Researcher: The target is FlgA, a flagellar basal body P-ring formation protein from Rhodobacterales: MRRLISAAGLAVLALHGSPLRADTVLAARTLRPQTVISPADLVVGTEDIPGFASSPQEVIGLETRIAIYQGRPIRLSDLGPQTIVSRNQIVELRYRAGGLTITVEGRALASGGVGERIRVMNPASRASFFGTIAEDGSVWVQTDS

The starting design is a 70-residue minibinder: MTEKDFEEFVKVLAELGGQNVEELQEAVKQMKNGGEEEKMKFLRALAPLGFSPETVEQFFKEYLELVKND

Predicted starting complex, target first:
Amino acid sequence: MRRLISAAGLAVLALHGSPLRADTVLAARTLRPQTVISPADLVVGTEDIPGFASSPQEVIGLETRIAIYQGRPIRLSDLGPQTIVSRNQIVELRYRAGGLTITVEGRALASGGVGERIRVMNPASRASFFGTIAEDGSVWVQTDS
Amino acid sequence: MTEKDFEEFVKVLAELGGQNVEELQEAVKQMKNGGEEEKMKFLRALAPLGFSPETVEQFFKEYLELVKND
Repeated sequence: MRRLISAAGLAVLALHGSPLRADTVLAARTLRPQTVISPADLVVGTEDIPGFASSPQEVIGLETRIAIYQGRPIRLSDLGPQTIVSRNQIVELRYRAGGLTITVEGRALASGGVGERIRVMNPASRASFFGTIAEDGSVWVQTDS
Repeated sequence: MTEKDFEEFVKVLAELGGQNVEELQEAVKQMKNGGEEEKMKFLRALAPLGFSPETVEQFFKEYLELVKND
């Protein structure tokens, strides 16, 4: 009786991927602005271009700020945090001075993610400011002082 | 809070509310010299500007401390 020989050894080698390629991440397809990058959007290329993403882990979950055409390398400066504040969204504006916090209703005039600086407006008065998006979706403003 | 710090707080309230700083500071003086009616006029002027109740509460807390010490 002859026993069946398993091909499990070949399958293990195929699962390790290609460790010797260059560290450049390309768009597998054209990505529109405001696309949250998934693994399926990426291929690893052989070009070594300074200033571009060098692994998929650097870009997965980030959001495109511009169109990135199929086959183009992904530049980190064209990405940002996932949008949590949308243009025209009502947000809470906060200002801190001297241990006091002033809180006022605002409207976002741009979209953005955590840590991004956007223009905001008080809809009651139309006064506008720049502020920084916090993790909870509020915007911390700074006025001329 | 010092009087200088309170003046800055009123200035920032005016700026965030899109109001003239000098006009809001004058309204605060009128509230100091007036009774409950002037306080209610000031509250009604603030209400449409979108400040949180906590912000309005903090304003009055600091205002009362300055009037008490003045």

Where do they meet?

Modeller: The site centres on the target strand from L100 to E105, with Y95, N122 and F129 nearby. The binder's first helix brings F9, V12, L13 and L16 against target I102 and its neighbours, while its loop from G50 to S52 makes backbone hydrogen bonds to the strand. Every residue numbered above 70 is the target's. The structures, and every gain, loss or lack of change, are computed rather than measured.

Researcher: What does the first step, G17A, do?

Modeller: The modelled interaction gets far weaker. Binder G17, in helix 1, lightly brushes target N122 and S125, and with alanine there the binder cannot be placed reliably. There may be no room for a methyl group, or the backbone may need a shape that glycine adopts most easily. The starting design remains the running best.

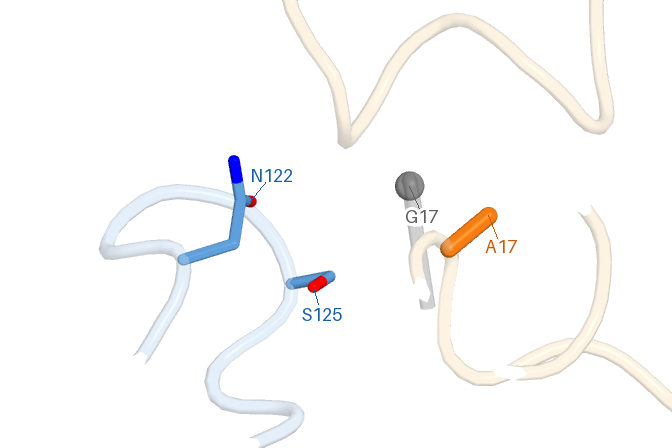
G17A beside target N122 and S125, with the old side chain in gray, the new one in orange and target residues in blue. Throughout, dashed lines are the polar contacts of just the one model drawn; the text follows the consensus of the predictions, so the two can differ.

Researcher: And L49K, in helix 3?

Modeller: It weakens the modelled interaction, so leucine stays. Both residues make a backbone hydrogen bond to target N122, and the contacts leave the loss unexplained.

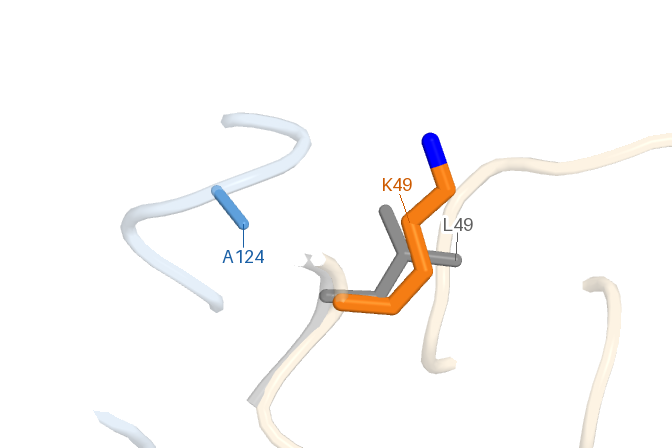
L49K, shown with target A124.

Researcher: What about V12A, in helix 1?

Modeller: The modelled interaction gets stronger, and this becomes the running best. Valine rests against target Y95 and I102, whereas alanine keeps only Y95. In this design, binder L16 also reaches target Y95, V141 and T143, in addition to I102 and F129. The smaller side chain may let the helix settle so that its neighbour fits more fully.

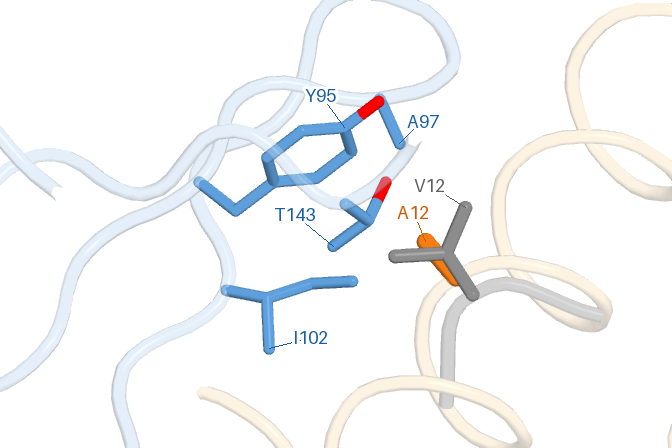
V12A among target Y95, A97, I102 and T143.

Researcher: How do G50A and F51H fare together?

Modeller: They make the modelled interaction much weaker, and neither is kept. In the running best, binder G50 pairs its backbone with that of target E105, and F51 lies against I102 and V104. The variant has no dependable placement. Alanine could strain the loop, and polar histidine could suit that hydrophobic patch poorly, but this step cannot separate the two.

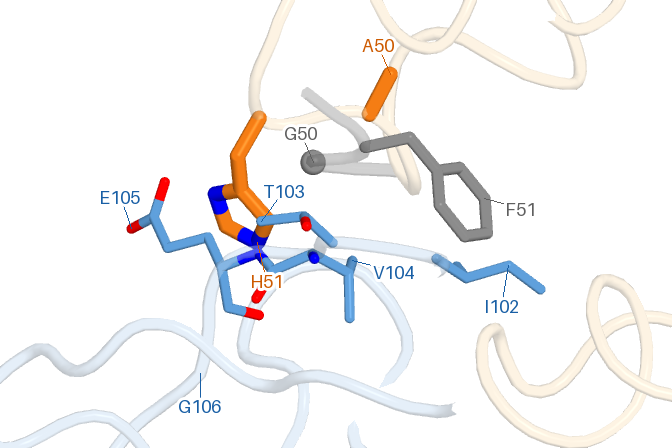
G50A and F51H laid onto the earlier design's pose, along target I102 to G106.

Researcher: What happens with E8D and L16I?

Modeller: The modelled interaction is far weaker, and both are dropped. Binder E8 only grazes target A97 and G98, and aspartate still grazes A97. Isoleucine at 16 keeps target Y95, F129 and the backbone bond to N122, but trades I102, V141 and T143 for V104. Branching closer to the backbone plausibly spoils the fit, though E8D may contribute.

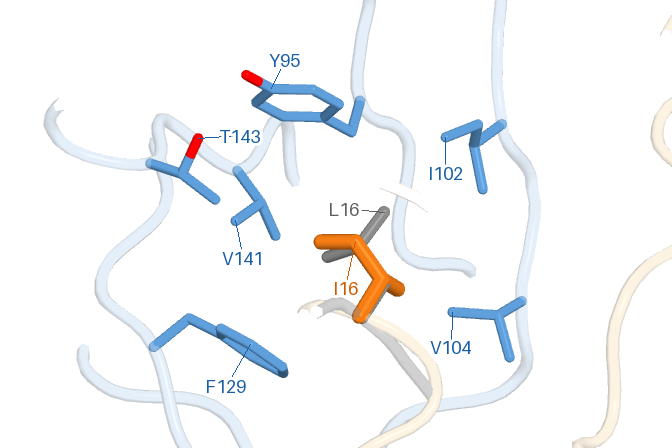
L16I with target Y95, I102, V104, F129, V141 and T143.

Researcher: And D5Q, early in helix 1?

Modeller: The modelled interaction is about the same. Either side chain sits against G98 in a target loop, which suggests that the negative charge matters little here. The running best keeps aspartate.

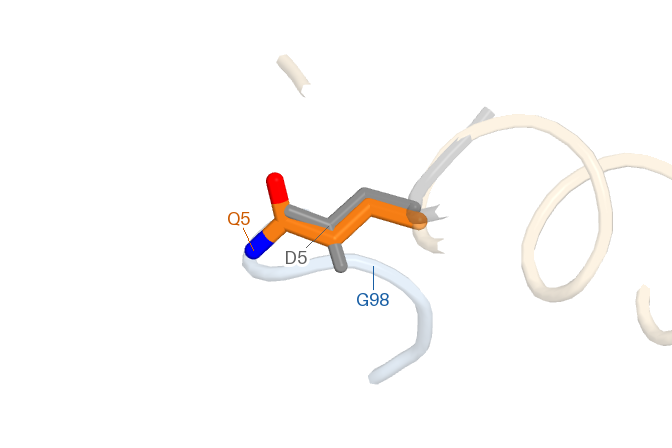
D5Q next to target G98.

Researcher: What comes of F9R with L16R?

Modeller: A much weaker modelled interaction, so neither goes forward. Binder F9 normally covers target L100 and I102, and L16 sits among largely hydrophobic side chains. With both arginines, the binder's position becomes uncertain. Burying long, charged groups on such a surface is probably costly, though each one's share is unknown.

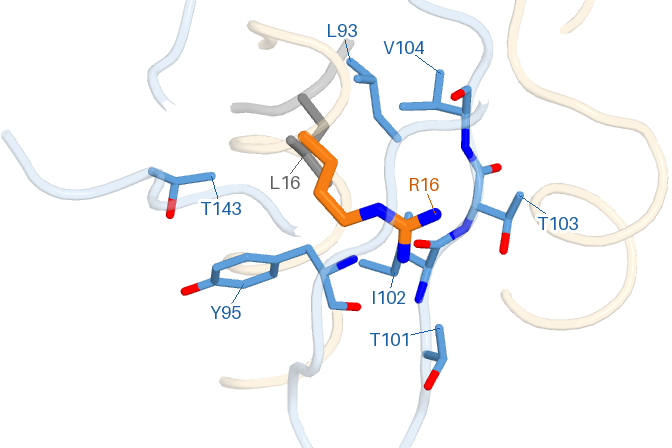
L16R laid onto the earlier design's pose, near target residues including Y95, I102, V104 and T143.

Researcher: What about G18H, in the loop after helix 1?

Modeller: The modelled interaction weakens sharply, and glycine stays. Binder G18 skims target S125 and A127. Histidine makes fuller contact with A127, but binder L16 loses target V141, and G17 loses its backbone hydrogen bond to S125. The larger residue seems to gain its own contact by displacing its neighbours.

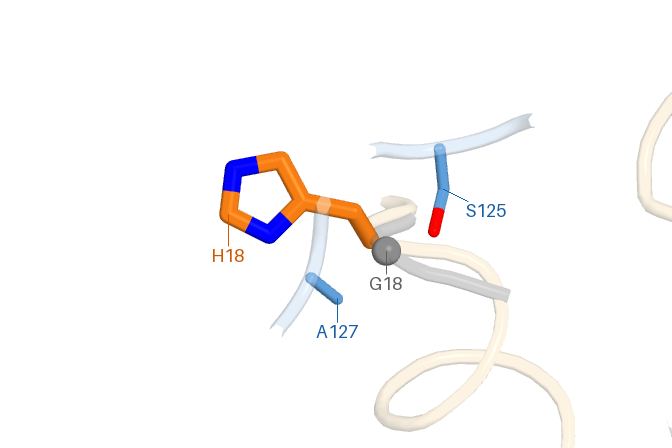
G18H beside target S125 and A127.

Researcher: How does the step with L24F and P48A turn out?

Modeller: The modelled interaction grows stronger, and both join V12A in the running best. Binder position 24, in helix 2, has no consistent target contact with either residue, and position 48, in helix 3, only brushes target A124 before and after. The differences lie elsewhere: binder S52 and T55 each gain a hydrogen bond to target T103, while E62 eases away from L100. The pair may adjust the binder's own fold so that it meets the strand better, but neither change can be credited alone.

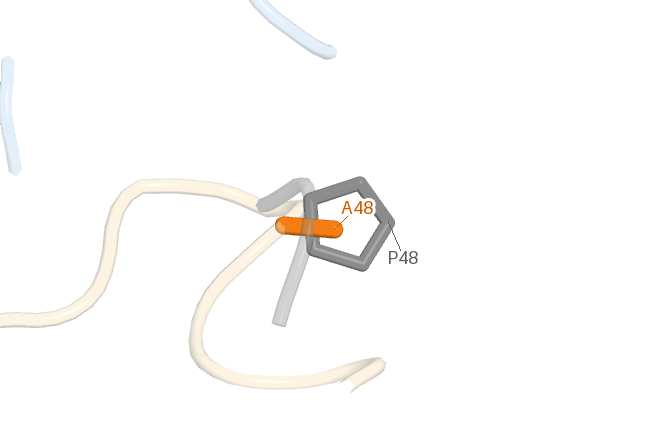
P48A, with no target residue close enough to be drawn.

Researcher: What does D5N do?

Modeller: It leaves the modelled interaction essentially unchanged and is not kept. Asparagine rests on target G98 as aspartate and glutamine do, again suggesting that this contact needs no charge.

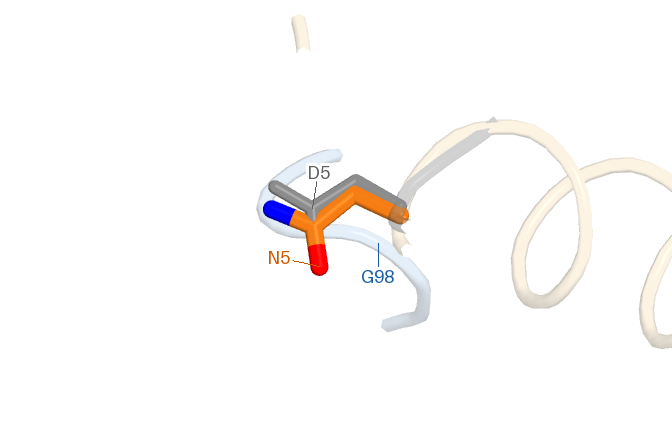
D5N next to target G98.

Researcher: And E8I together with E62S?

Modeller: The modelled interaction holds about level, so the running best stands. Isoleucine at binder position 8 turns a glancing contact with target A97 and G98 into a fuller one. Serine at 62, in helix 4, just reaches target L100, as glutamate does. Extra contact at this edge brings no evident benefit, unless the two changes offset each other.

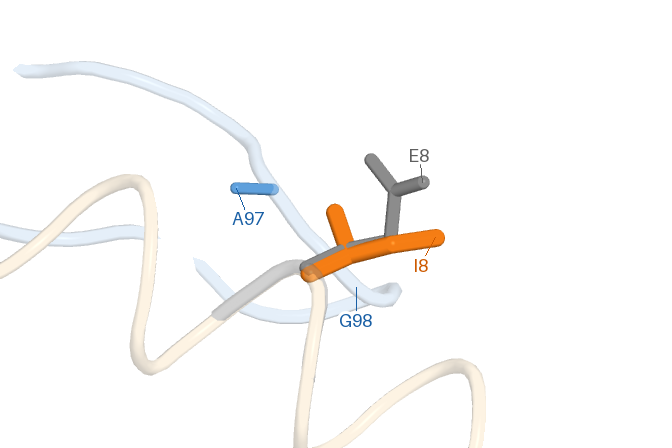
E8I beside target A97 and G98.

Researcher: What is the effect of L16S?

Modeller: The modelled interaction becomes far weaker, and leucine is retained. Serine keeps target Y95 and the backbone bond to N122 but loses I102, F129, V141 and T143. Binder S52 and T55 also lose their added hydrogen bonds to target T103, although E62 regains L100. This single change isolates position 16, where a small polar side chain apparently cannot fill the hydrophobic space that leucine occupies.

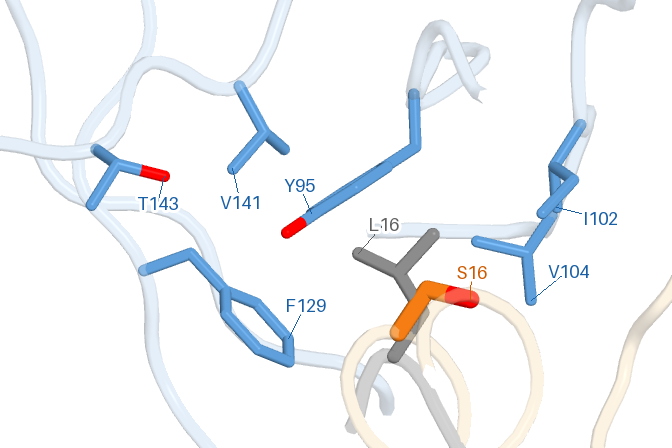
L16S among target Y95, I102, V104, F129, V141 and T143.

Researcher: How about A48G?

Modeller: There is no appreciable shift in the modelled interaction, and alanine stays. Both residues make only faint contact with target A124, so the alanine methyl group appears to contribute little.

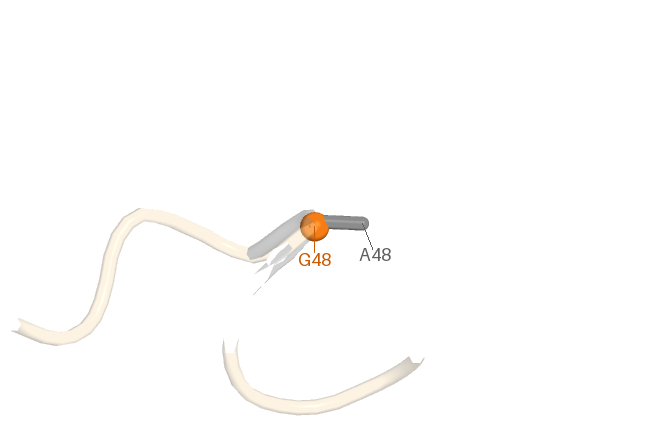
A48G, with no target residue near enough to show.

Researcher: What does F51V give?

Modeller: A weaker modelled interaction, so phenylalanine remains. Its ring lies against target I102 and V104, while valine merely grazes T103 and V104. Binder L16 picks up contact with V104, but S52 and T55 lose their added bonds to T103. Valine is hydrophobic too, so the likely shortfall is size: the ring may both cover the strand and steady the loop for hydrogen bonding.

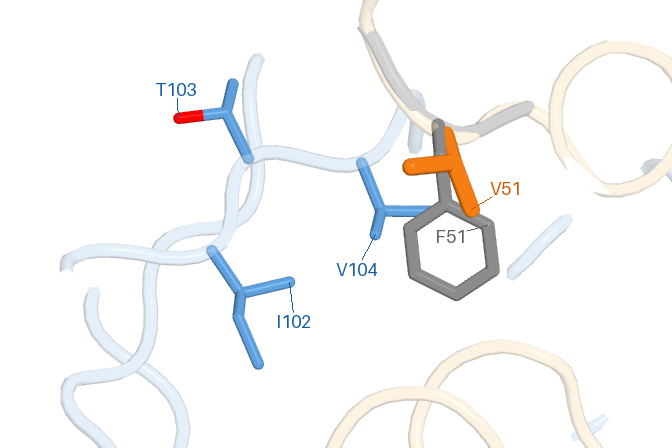
F51V against target I102, T103 and V104.

Researcher: And F9H?

Modeller: The modelled interaction gets much weaker, and the change is discarded. Phenylalanine contacts target L100 and I102. Histidine keeps L100, loses I102, and meets A97, hydrogen bonding to its backbone. Binder M1 also comes off target L100, and D5 off G98. A polar ring probably suits this hydrophobic spot poorly, even with a new hydrogen bond.

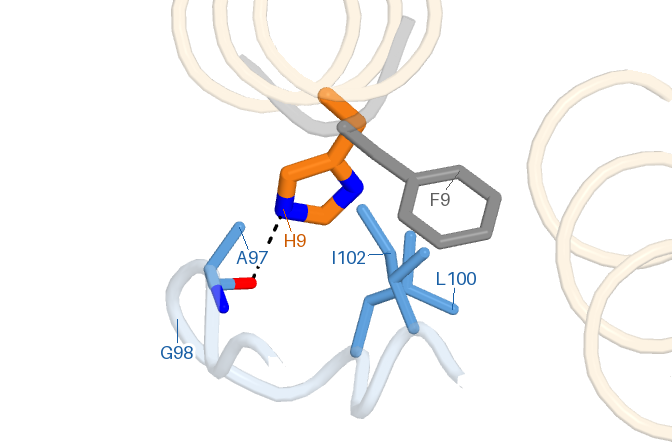
F9H with target A97, G98, L100 and I102.

Researcher: What happens with F9I?

Modeller: The modelled interaction stays about the same, and the running best keeps phenylalanine. Isoleucine touches target G98 and L100 in place of L100 and I102. Binder E8 gains a hydrogen bond to the backbone of G98, and M1 loses L100. Since histidine also gives up the I102 and M1 contacts, those losses alone are unlikely to explain its result. Hydrophobic character seems to matter more here than a ring.

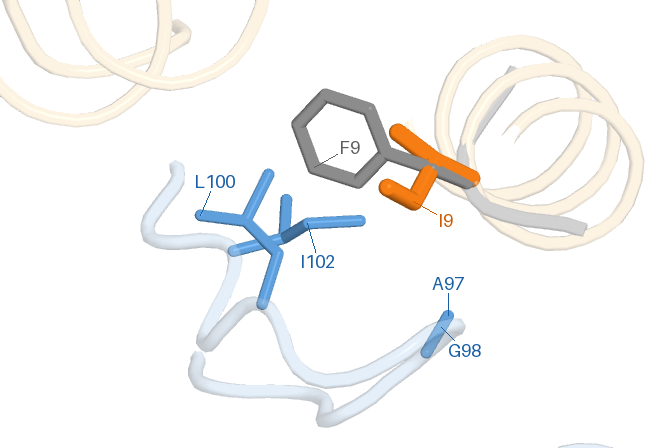
F9I with target A97, G98, L100 and I102.

Researcher: Which design is best overall?

Modeller: The one carrying V12A, L24F and P48A, with a confidently predicted interface and a modelled interaction far stronger than at the start: MTEKDFEEFVKALAELGGQNVEEFQEAVKQMKNGGEEEKMKFLRALAALGFSPETVEQFFKEYLELVKND

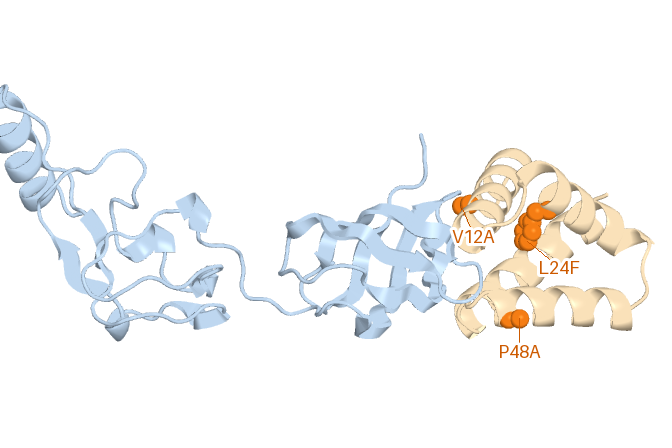
The whole final complex, with the target in pale blue, the binder in pale orange and the side chains changed by V12A, L24F and P48A as orange spheres.

Researcher: So what does this target want from a binder?

Modeller: The predictions favor well-fitted hydrophobic side chains around target L100, I102, V104, Y95 and F129. On the binder, that means leucine at 16, a large ring such as phenylalanine at 51, and phenylalanine or isoleucine at 9, with the smaller alanine preferred to valine at 12. Hydrogen bonds run alongside, from binder G50 to target E105 and from S52 and T55 to T103. The predictions also favor F24 and A48 as a pair, though both make little or no contact.

They argue against enlarging binder G17 or G18, putting lysine at 49, shrinking 51, and placing polar residues at 9 or 16. Even isoleucine at 16 is suspect. Binder positions 5, 8 and 62 tolerate the changes at the edge of the site, namely D5Q, D5N and E8I with E62S, but show no predicted gain from them.